The target is the PAN domain of the S-locus-specific glycoprotein from Brassica oleracea var. alboglabra. The site is an exposed strand edge beside a hydrophobic patch, with charged side chains around the rim.

Target sequence: CGEGDGFLRMSQMKLPETSEAVVDKRIGLKECREKCVRDCNCTGYANMDIMNGGSGCVMWTGELDDMRKYNAGGQDLYVKVA

Starting minibinder, 75 residues: MSRKLLKRQIKIVLESMGVKPTKRVIRRLARAIREFLRTGGKEYRKKHPEIFDGNDNTINFDALVEVLVKELGLN

Predicted starting complex, target first:
Amino acid sequence: CGEGDGFLRMSQMKLPETSEAVVDKRIGLKECREKCVRDCNCTGYANMDIMNGGSGCVMWTGELDDMRKYNAGGQDLYVKVA
Amino acid sequence: MSRKLLKRQIKIVLESMGVKPTKRVIRRLARAIREFLRTGGKEYRKKHPEIFDGNDNTINFDALVEVLVKELGLN
């Protein structure tokens, strides 16, 4: 955990429900990434609403293999890797 | 990162490339990607800058799969 952590950018993802994620509508992807880096429990992040100009941060804690169809079409998911 | 997620994303990229996503191909790519991540992929930076998203620690997964398919002769 820390600044040495990296991310895989995976396209065309079908993201899970955001009701179980940490949401911050005020920040974009750059700040979202930094928030995820600082949070050792963060497993990944994504843009909350790519259809509205890409504003908003969604962060997940815990396993990401429980993803489901939520949005029409796919979007980028950034998965934390050590 | 779970094996389920990794294999699912490999399959999606292979399908977009027109490559048949057999169990063998997916497993071979999963192994190669884990090794790439373990080594940091330093050998790939000069020849394949498309794998690296700018100067931060972000890897373009789709590009990585495409490069490895070609290097391993899986297409």
């Amino acid at each position: 955990c820390g600044e040495g952590d990296g991310f895989l950018r995976m396209s065309q993802m079908k993201l899970p429900e955001t009701s179980e994620a940490v949401v911050d509508k005020r920040i974009g992807l750059k700040e979202c990434r930094e928030k995820c880096v600082r949070d050792c429990n963060c497993t990944g992040y994504a843009n909350m609403d790519i259809m509205n100009g890409g504003s908003g941060c969604v962060m997940w804690t815990g396993e990401l293999d429980d993803m489901r169809k939520y949005n029409a079409g796919g979007q980028d998911l950034y998965v934390k890797v050590a | 990162m779970s094996r389920k997620l990794l294999k699912r994303q490999i399959k999606i990229v292979l399908e977009s490339m027109g490559v048949k996503p057999t169990k063998r191909v997916i497993r071979r790519l999963a192994r190669a990607i884990r090794e790439f991540l373990r080594t940091g992929g330093k050998e790939y930076r000069k020849k394949h800058p498309e794998i690296f998203d700018g100067n931060d620690n972000t890897i373009n997964f789709d590009a990585l799969v495409e490069v490895l398919v070609k290097e391993l002769g899986l297409n």

All structures and outcomes here are computed, and none has been tested by experiment.

At the start, binder N57, I59 and F61 make backbone hydrogen bonds along the edge formed by target F7 and R9. Binder M1, with L5 and Q9 of helix 1, covers the patch of target L8, M10, M13, L64, M67 and V79. Each design makes substitutions in the running best. Residues below belong to the binder unless marked as the target's.

Design 1 makes K4V, and its predicted affinity is an improvement over the start. In helix 1, the lysine lies against target D65, whereas valine has no lasting contact. Elsewhere, M1 moves from target V79 to V81, Q9 moves from target M13 to V79, and I12 reaches target M10. The benefit may therefore come from how the helix sits on the patch. K4V is carried forward.

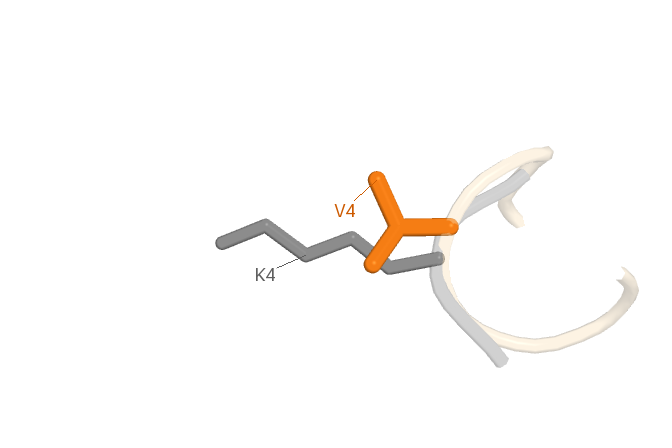
K4V, with the old binder laid onto the new pose, the old side chain gray and the new one orange; target residues, blue in close-ups, are too distant to be drawn here. Throughout, dashed lines are the polar contacts of just the one model drawn; only those that persist from model to model count as bonds in the text.

Design 2, I59V with N60D, is computed to be far worse than the running best. In the binder's strand, valine keeps the backbone bonds to target F7 and R9 and the packing on target L8. Aspartate turns a glancing contact with target R9 into a salt bridge. However, the pose shifts and helix 1 rearranges its contacts, which may outweigh the new charge pair.

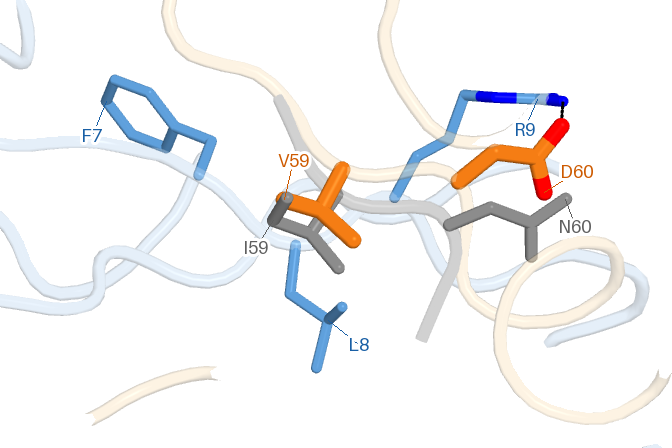
I59V and N60D with target F7, L8 and R9.

Design 3 combines N60Q and D62W, which are likely to be very detrimental to binding. Glutamine only grazes target R9 and S11. In helix 3, D62 hydrogen-bonds to the backbone and side chain of target S11 and forms a salt bridge with target K69, while tryptophan merely rests on that lysine. Losing this polar network is a plausible cause, though neither substitution is tested alone.

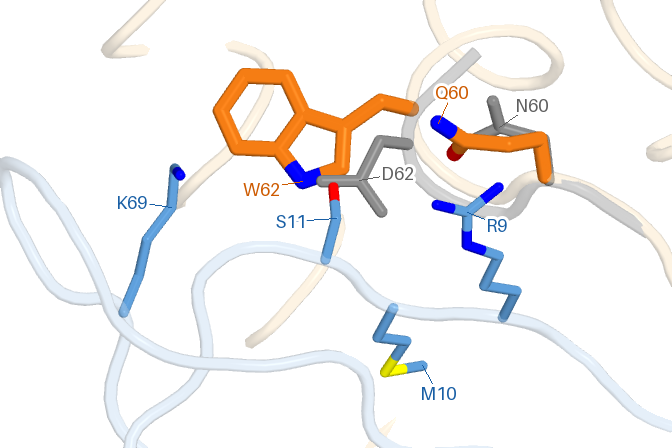
N60Q and D62W with target R9, M10, S11 and K69.

Adding D56E and N57I in design 4 should make binding weaker. Both sit in the loop before the binder's strand. Glutamate keeps the negative charge but loses the aspartate's contact with target R33. Isoleucine retains the backbone bond to target F7 and adds packing on target F7 and R33. That gain apparently cannot offset the losses, which include I12 leaving target M10 and M67.

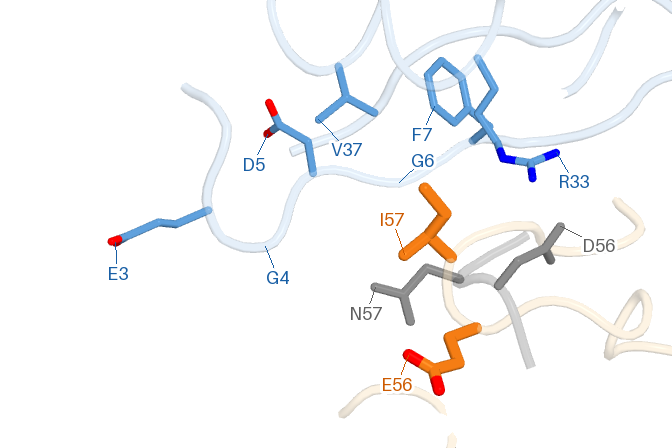
D56E and N57I with target E3 through F7, R33 and V37.

Per the model, V13I and D62N in design 5 probably lower affinity sharply. In helix 1, V13 brushes target M10 and K69, and isoleucine holds no steady contact. Asparagine keeps the bond to the backbone of target S11 but gives up the side-chain bond and, being neutral, the salt bridge to target K69. The thinner polar network may explain part of the drop.

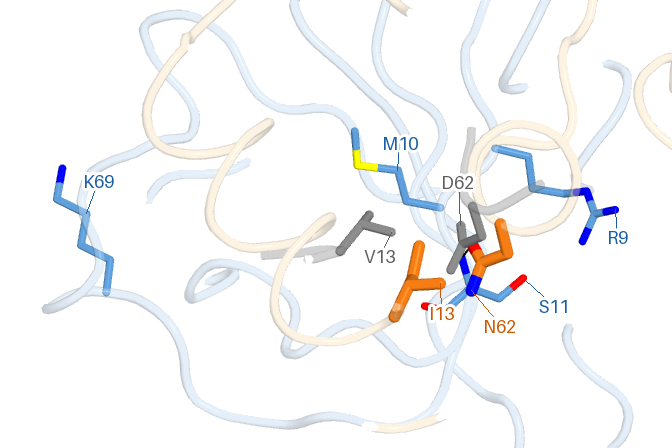
V13I and D62N with target R9, M10, S11 and K69.

Design 6 makes N57W alone, and predicted affinity declines steeply from the running best. The backbone bond to target F7 survives, and the ring lies against target R33. Meanwhile, L5 leaves target L64 and Q9 leaves target V79 as other contacts form. A bulky group in this loop may disturb the fit across the interface.

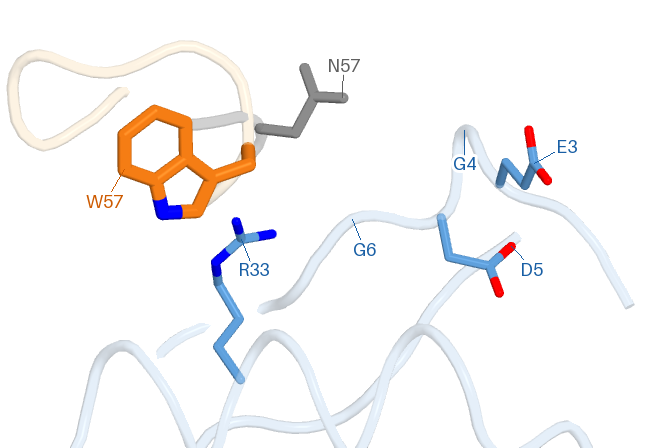
N57W with target E3, G4, D5, G6 and R33.

Design 7, K7R, is modeled as much worse than the running best. Neither side chain at this helix 1 position stays in touch with the target, and the charge is unchanged. L5, R8 and Q9 gain contacts with target M67, while contacts with target L64, V79 and V81 are lost. These changes do not clearly explain so large a drop.

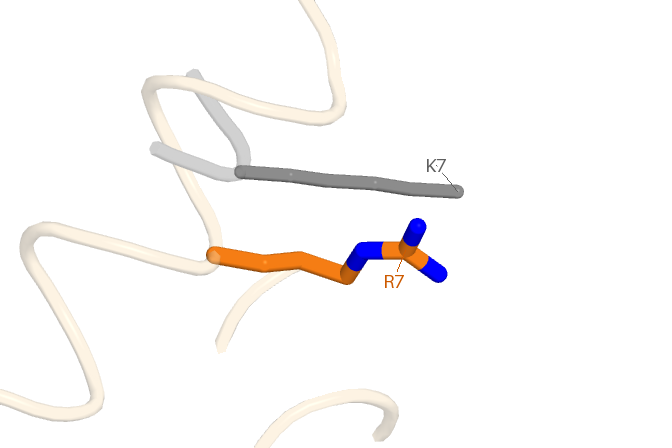
K7R, with no target residue near enough to be drawn.

Design 8 pairs L5I with I59V and is likely to harm binding greatly. Leucine rests on target L64, but isoleucine, which branches closer to the backbone, finds no stable partner. M1 and Q9 also lose hydrophobic contacts. Because V59 preserves the strand contacts, poorer coverage of the patch seems the more likely cause.

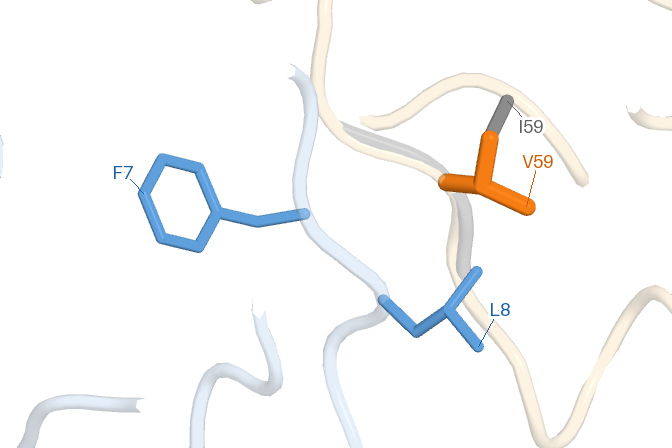
I59V with target F7 and L8.

Adding N57W and I59M in design 9 should weaken binding considerably. Tryptophan again meets target R33, and methionine keeps the backbone pairing and the contact with target L8. Between them, T58 loses its hydrogen bond to target R33. N57W is already costly alone, so this says little about methionine.

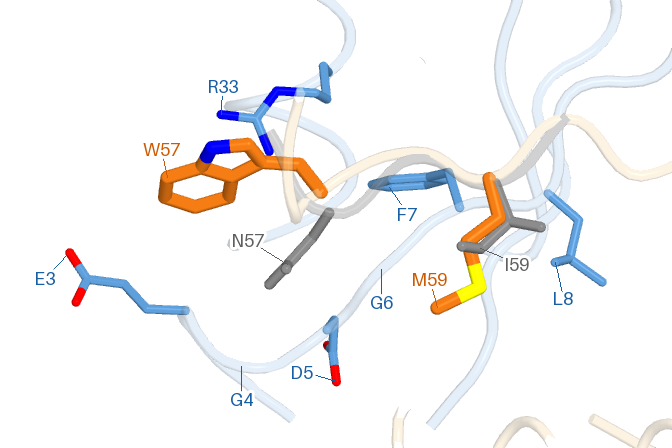
N57W and I59M with target E3 through L8 and R33.

Per the model, I59V and F61T in design 10 probably boost affinity slightly. Valine makes the same contacts as isoleucine. At the start of helix 3, threonine gives up the ring's packing on target L8 and M10, keeps the backbone pairing with target R9 and adds a hydrogen bond to that residue's backbone. The polar contact may compensate for the lost packing. Both substitutions enter the running best.

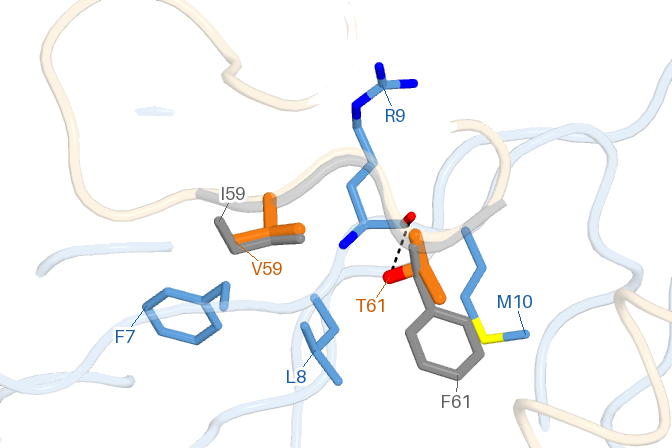
I59V and F61T with target F7, L8, R9 and M10.

Design 11 makes R8I and D62S, with a predicted decline in affinity. In helix 1, R8 hydrogen-bonds to the backbone of target L64 and lies along target M67, and the shorter isoleucine does neither. Serine only skims target S11, without the aspartate's hydrogen bonds or its salt bridge to target K69. Either loss could be responsible.

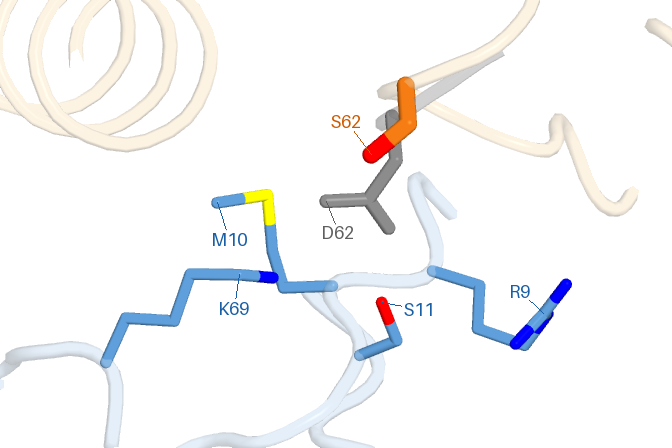
D62S with target R9, M10, S11 and K69.

Design 12, L5Y with V13E, is computed to be worse than the running best. Tyrosine stays on target L64 and bonds to its backbone, but loses the leucine's contact with target V79. Glutamate replaces the valine's faint contacts with packing on target M10 and a salt bridge to target K69. The gains may be outweighed by M1 leaving target L8 and V81 and R8 losing its bond to target L64.

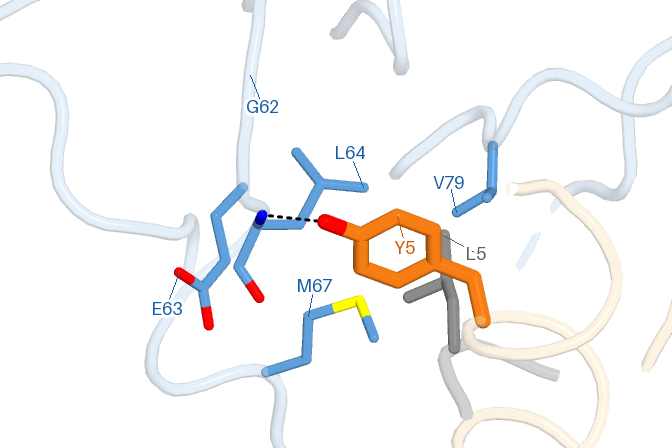
L5Y with target G62, E63, L64, M67 and V79.

Design 13 combines Q9I and D62F, which together are likely to be about neutral for binding. Isoleucine covers target M10 and V79 as glutamine does. Phenylalanine exchanges the aspartate's polar bonds for packing on target M10, S11 and K69. Added hydrophobic surface at either position may balance the lost bonds. The running best is unchanged.

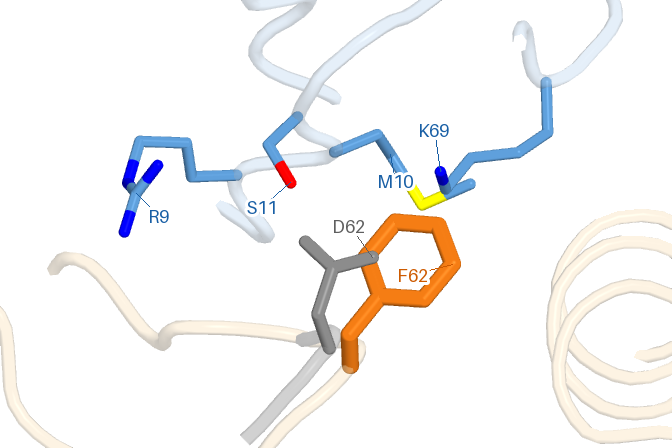
D62F with target R9, M10, S11 and K69.

Adding N60W and T61A in design 14 should loosen binding. Tryptophan lies against target R9 and D76, where asparagine hardly reaches the arginine. Alanine keeps the backbone pairing with target R9 but lacks the threonine's extra hydrogen bond. That loss may contribute, as may M1 trading its packing on target L8 and V81 for a backbone bond with target K80.

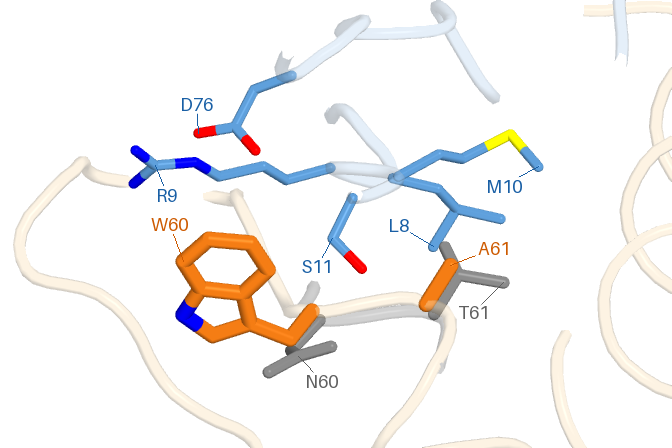
N60W and T61A with target L8, R9, M10, S11 and D76.

Per the model, I12V and D56Q in design 15 probably reduce affinity. In helix 1, I12 spans target M10, M13, M67 and K69, and the smaller valine swaps target M67 for R68. Glutamine meets target R33 through a hydrogen bond from its own backbone, replacing the aspartate's packing. Less cover on target M67 and the missing negative charge near target R33 are both plausible costs.

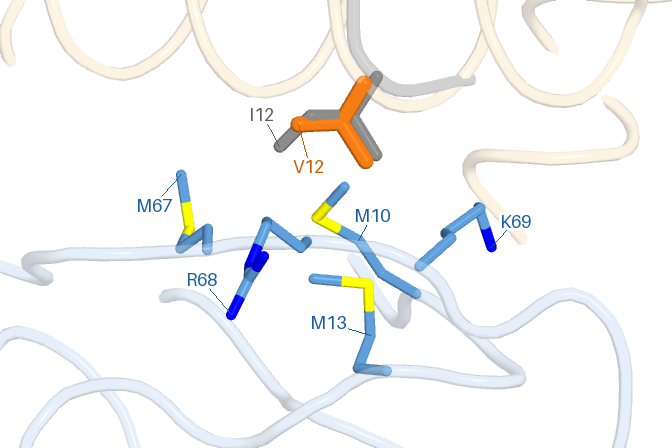
I12V with target M10, M13, M67, R68 and K69.

Design 16 makes R8K and T61F, with a slight improvement in predicted affinity. Lysine stays against target M67 but drops the arginine's bond to target L64. The restored phenylalanine gives up the threonine's extra hydrogen bond and again covers target L8 and M10. Burying these hydrophobic residues may help, although the substitutions' effects cannot be separated. Both are carried forward.

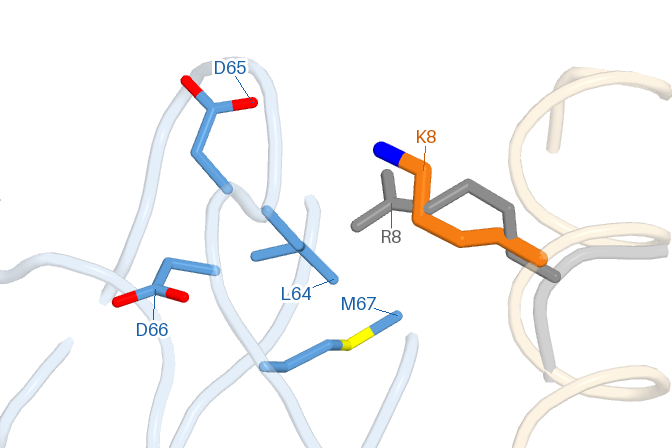
R8K with target L64, D65, D66 and M67.

Design 17, R24K with F61V, is modeled as worse than the running best. Position 24, in helix 2, has no persistent target contact with either side chain. Valine keeps the backbone pairing with target R9 and still touches target L8 and M10. It may cover them less fully than the ring, but the contacts alone do not explain the decline.

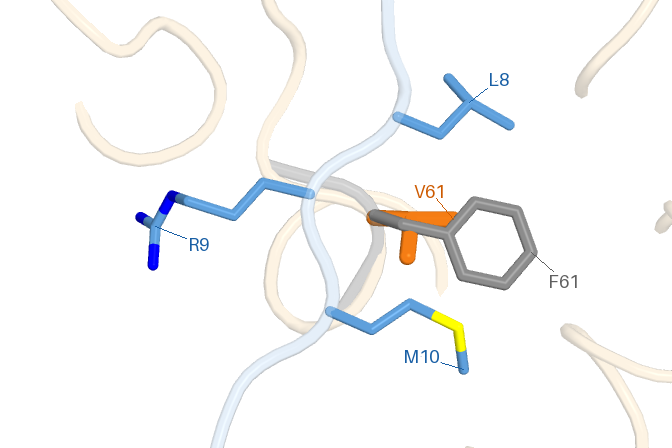
F61V with target L8, R9 and M10.

The best overall is design 16, which differs from the start by K4V, R8K and I59V. It is predicted to bind far better than the starting binder, and its interface is modeled with confidence.

Final sequence: MSRVLLKKQIKIVLESMGVKPTKRVIRRLARAIREFLRTGGKEYRKKHPEIFDGNDNTVNFDALVEVLVKELGLN

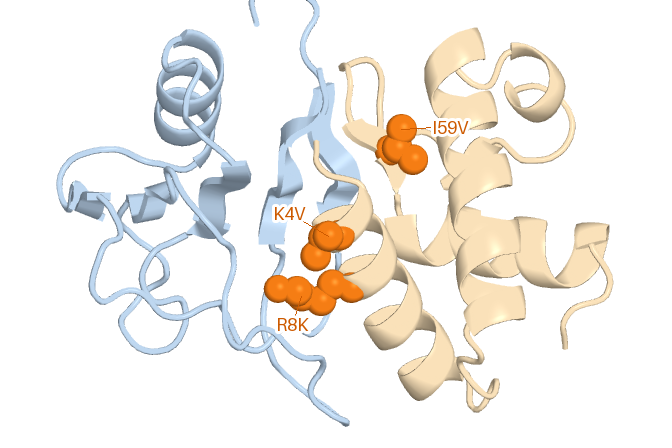
The whole final complex, with the target pale blue, the binder pale orange and the side chains that differ from the start as orange spheres.

The predictions favor a binder that pairs with the target's strand edge while keeping helix 1 seated on the hydrophobic patch. Positions 57, 59 and 61 supply the backbone bonds to target F7 and R9. Asparagine is preferred at 57, and valine or isoleucine at 59 covers target L8. Position 61 suits phenylalanine for packing or threonine for an added hydrogen bond. On the patch, the favored set is M1, L5, Q9 and I12, with a long lysine or arginine at 8 reaching target M67, and valine in place of lysine at 4.

Around the rim, the predictions favor aspartates facing positive charges: D53 with target R9, D56 with target R33, and D62 with target K69 as well as neighboring target S11. T58 adds a hydrogen bond to target R33. The only replacement of D62 that breaks even is phenylalanine, together with Q9I.

The clearest substitutions to avoid are N57W and K7R, each strongly disfavored alone. Replacing L5, N60 or D56, shortening I12, or placing alanine or valine at 61 also fares poorly, though only in paired substitutions. A new salt bridge or aromatic contact generally brings no predicted gain when existing contacts on the hydrophobic patch are lost along with it.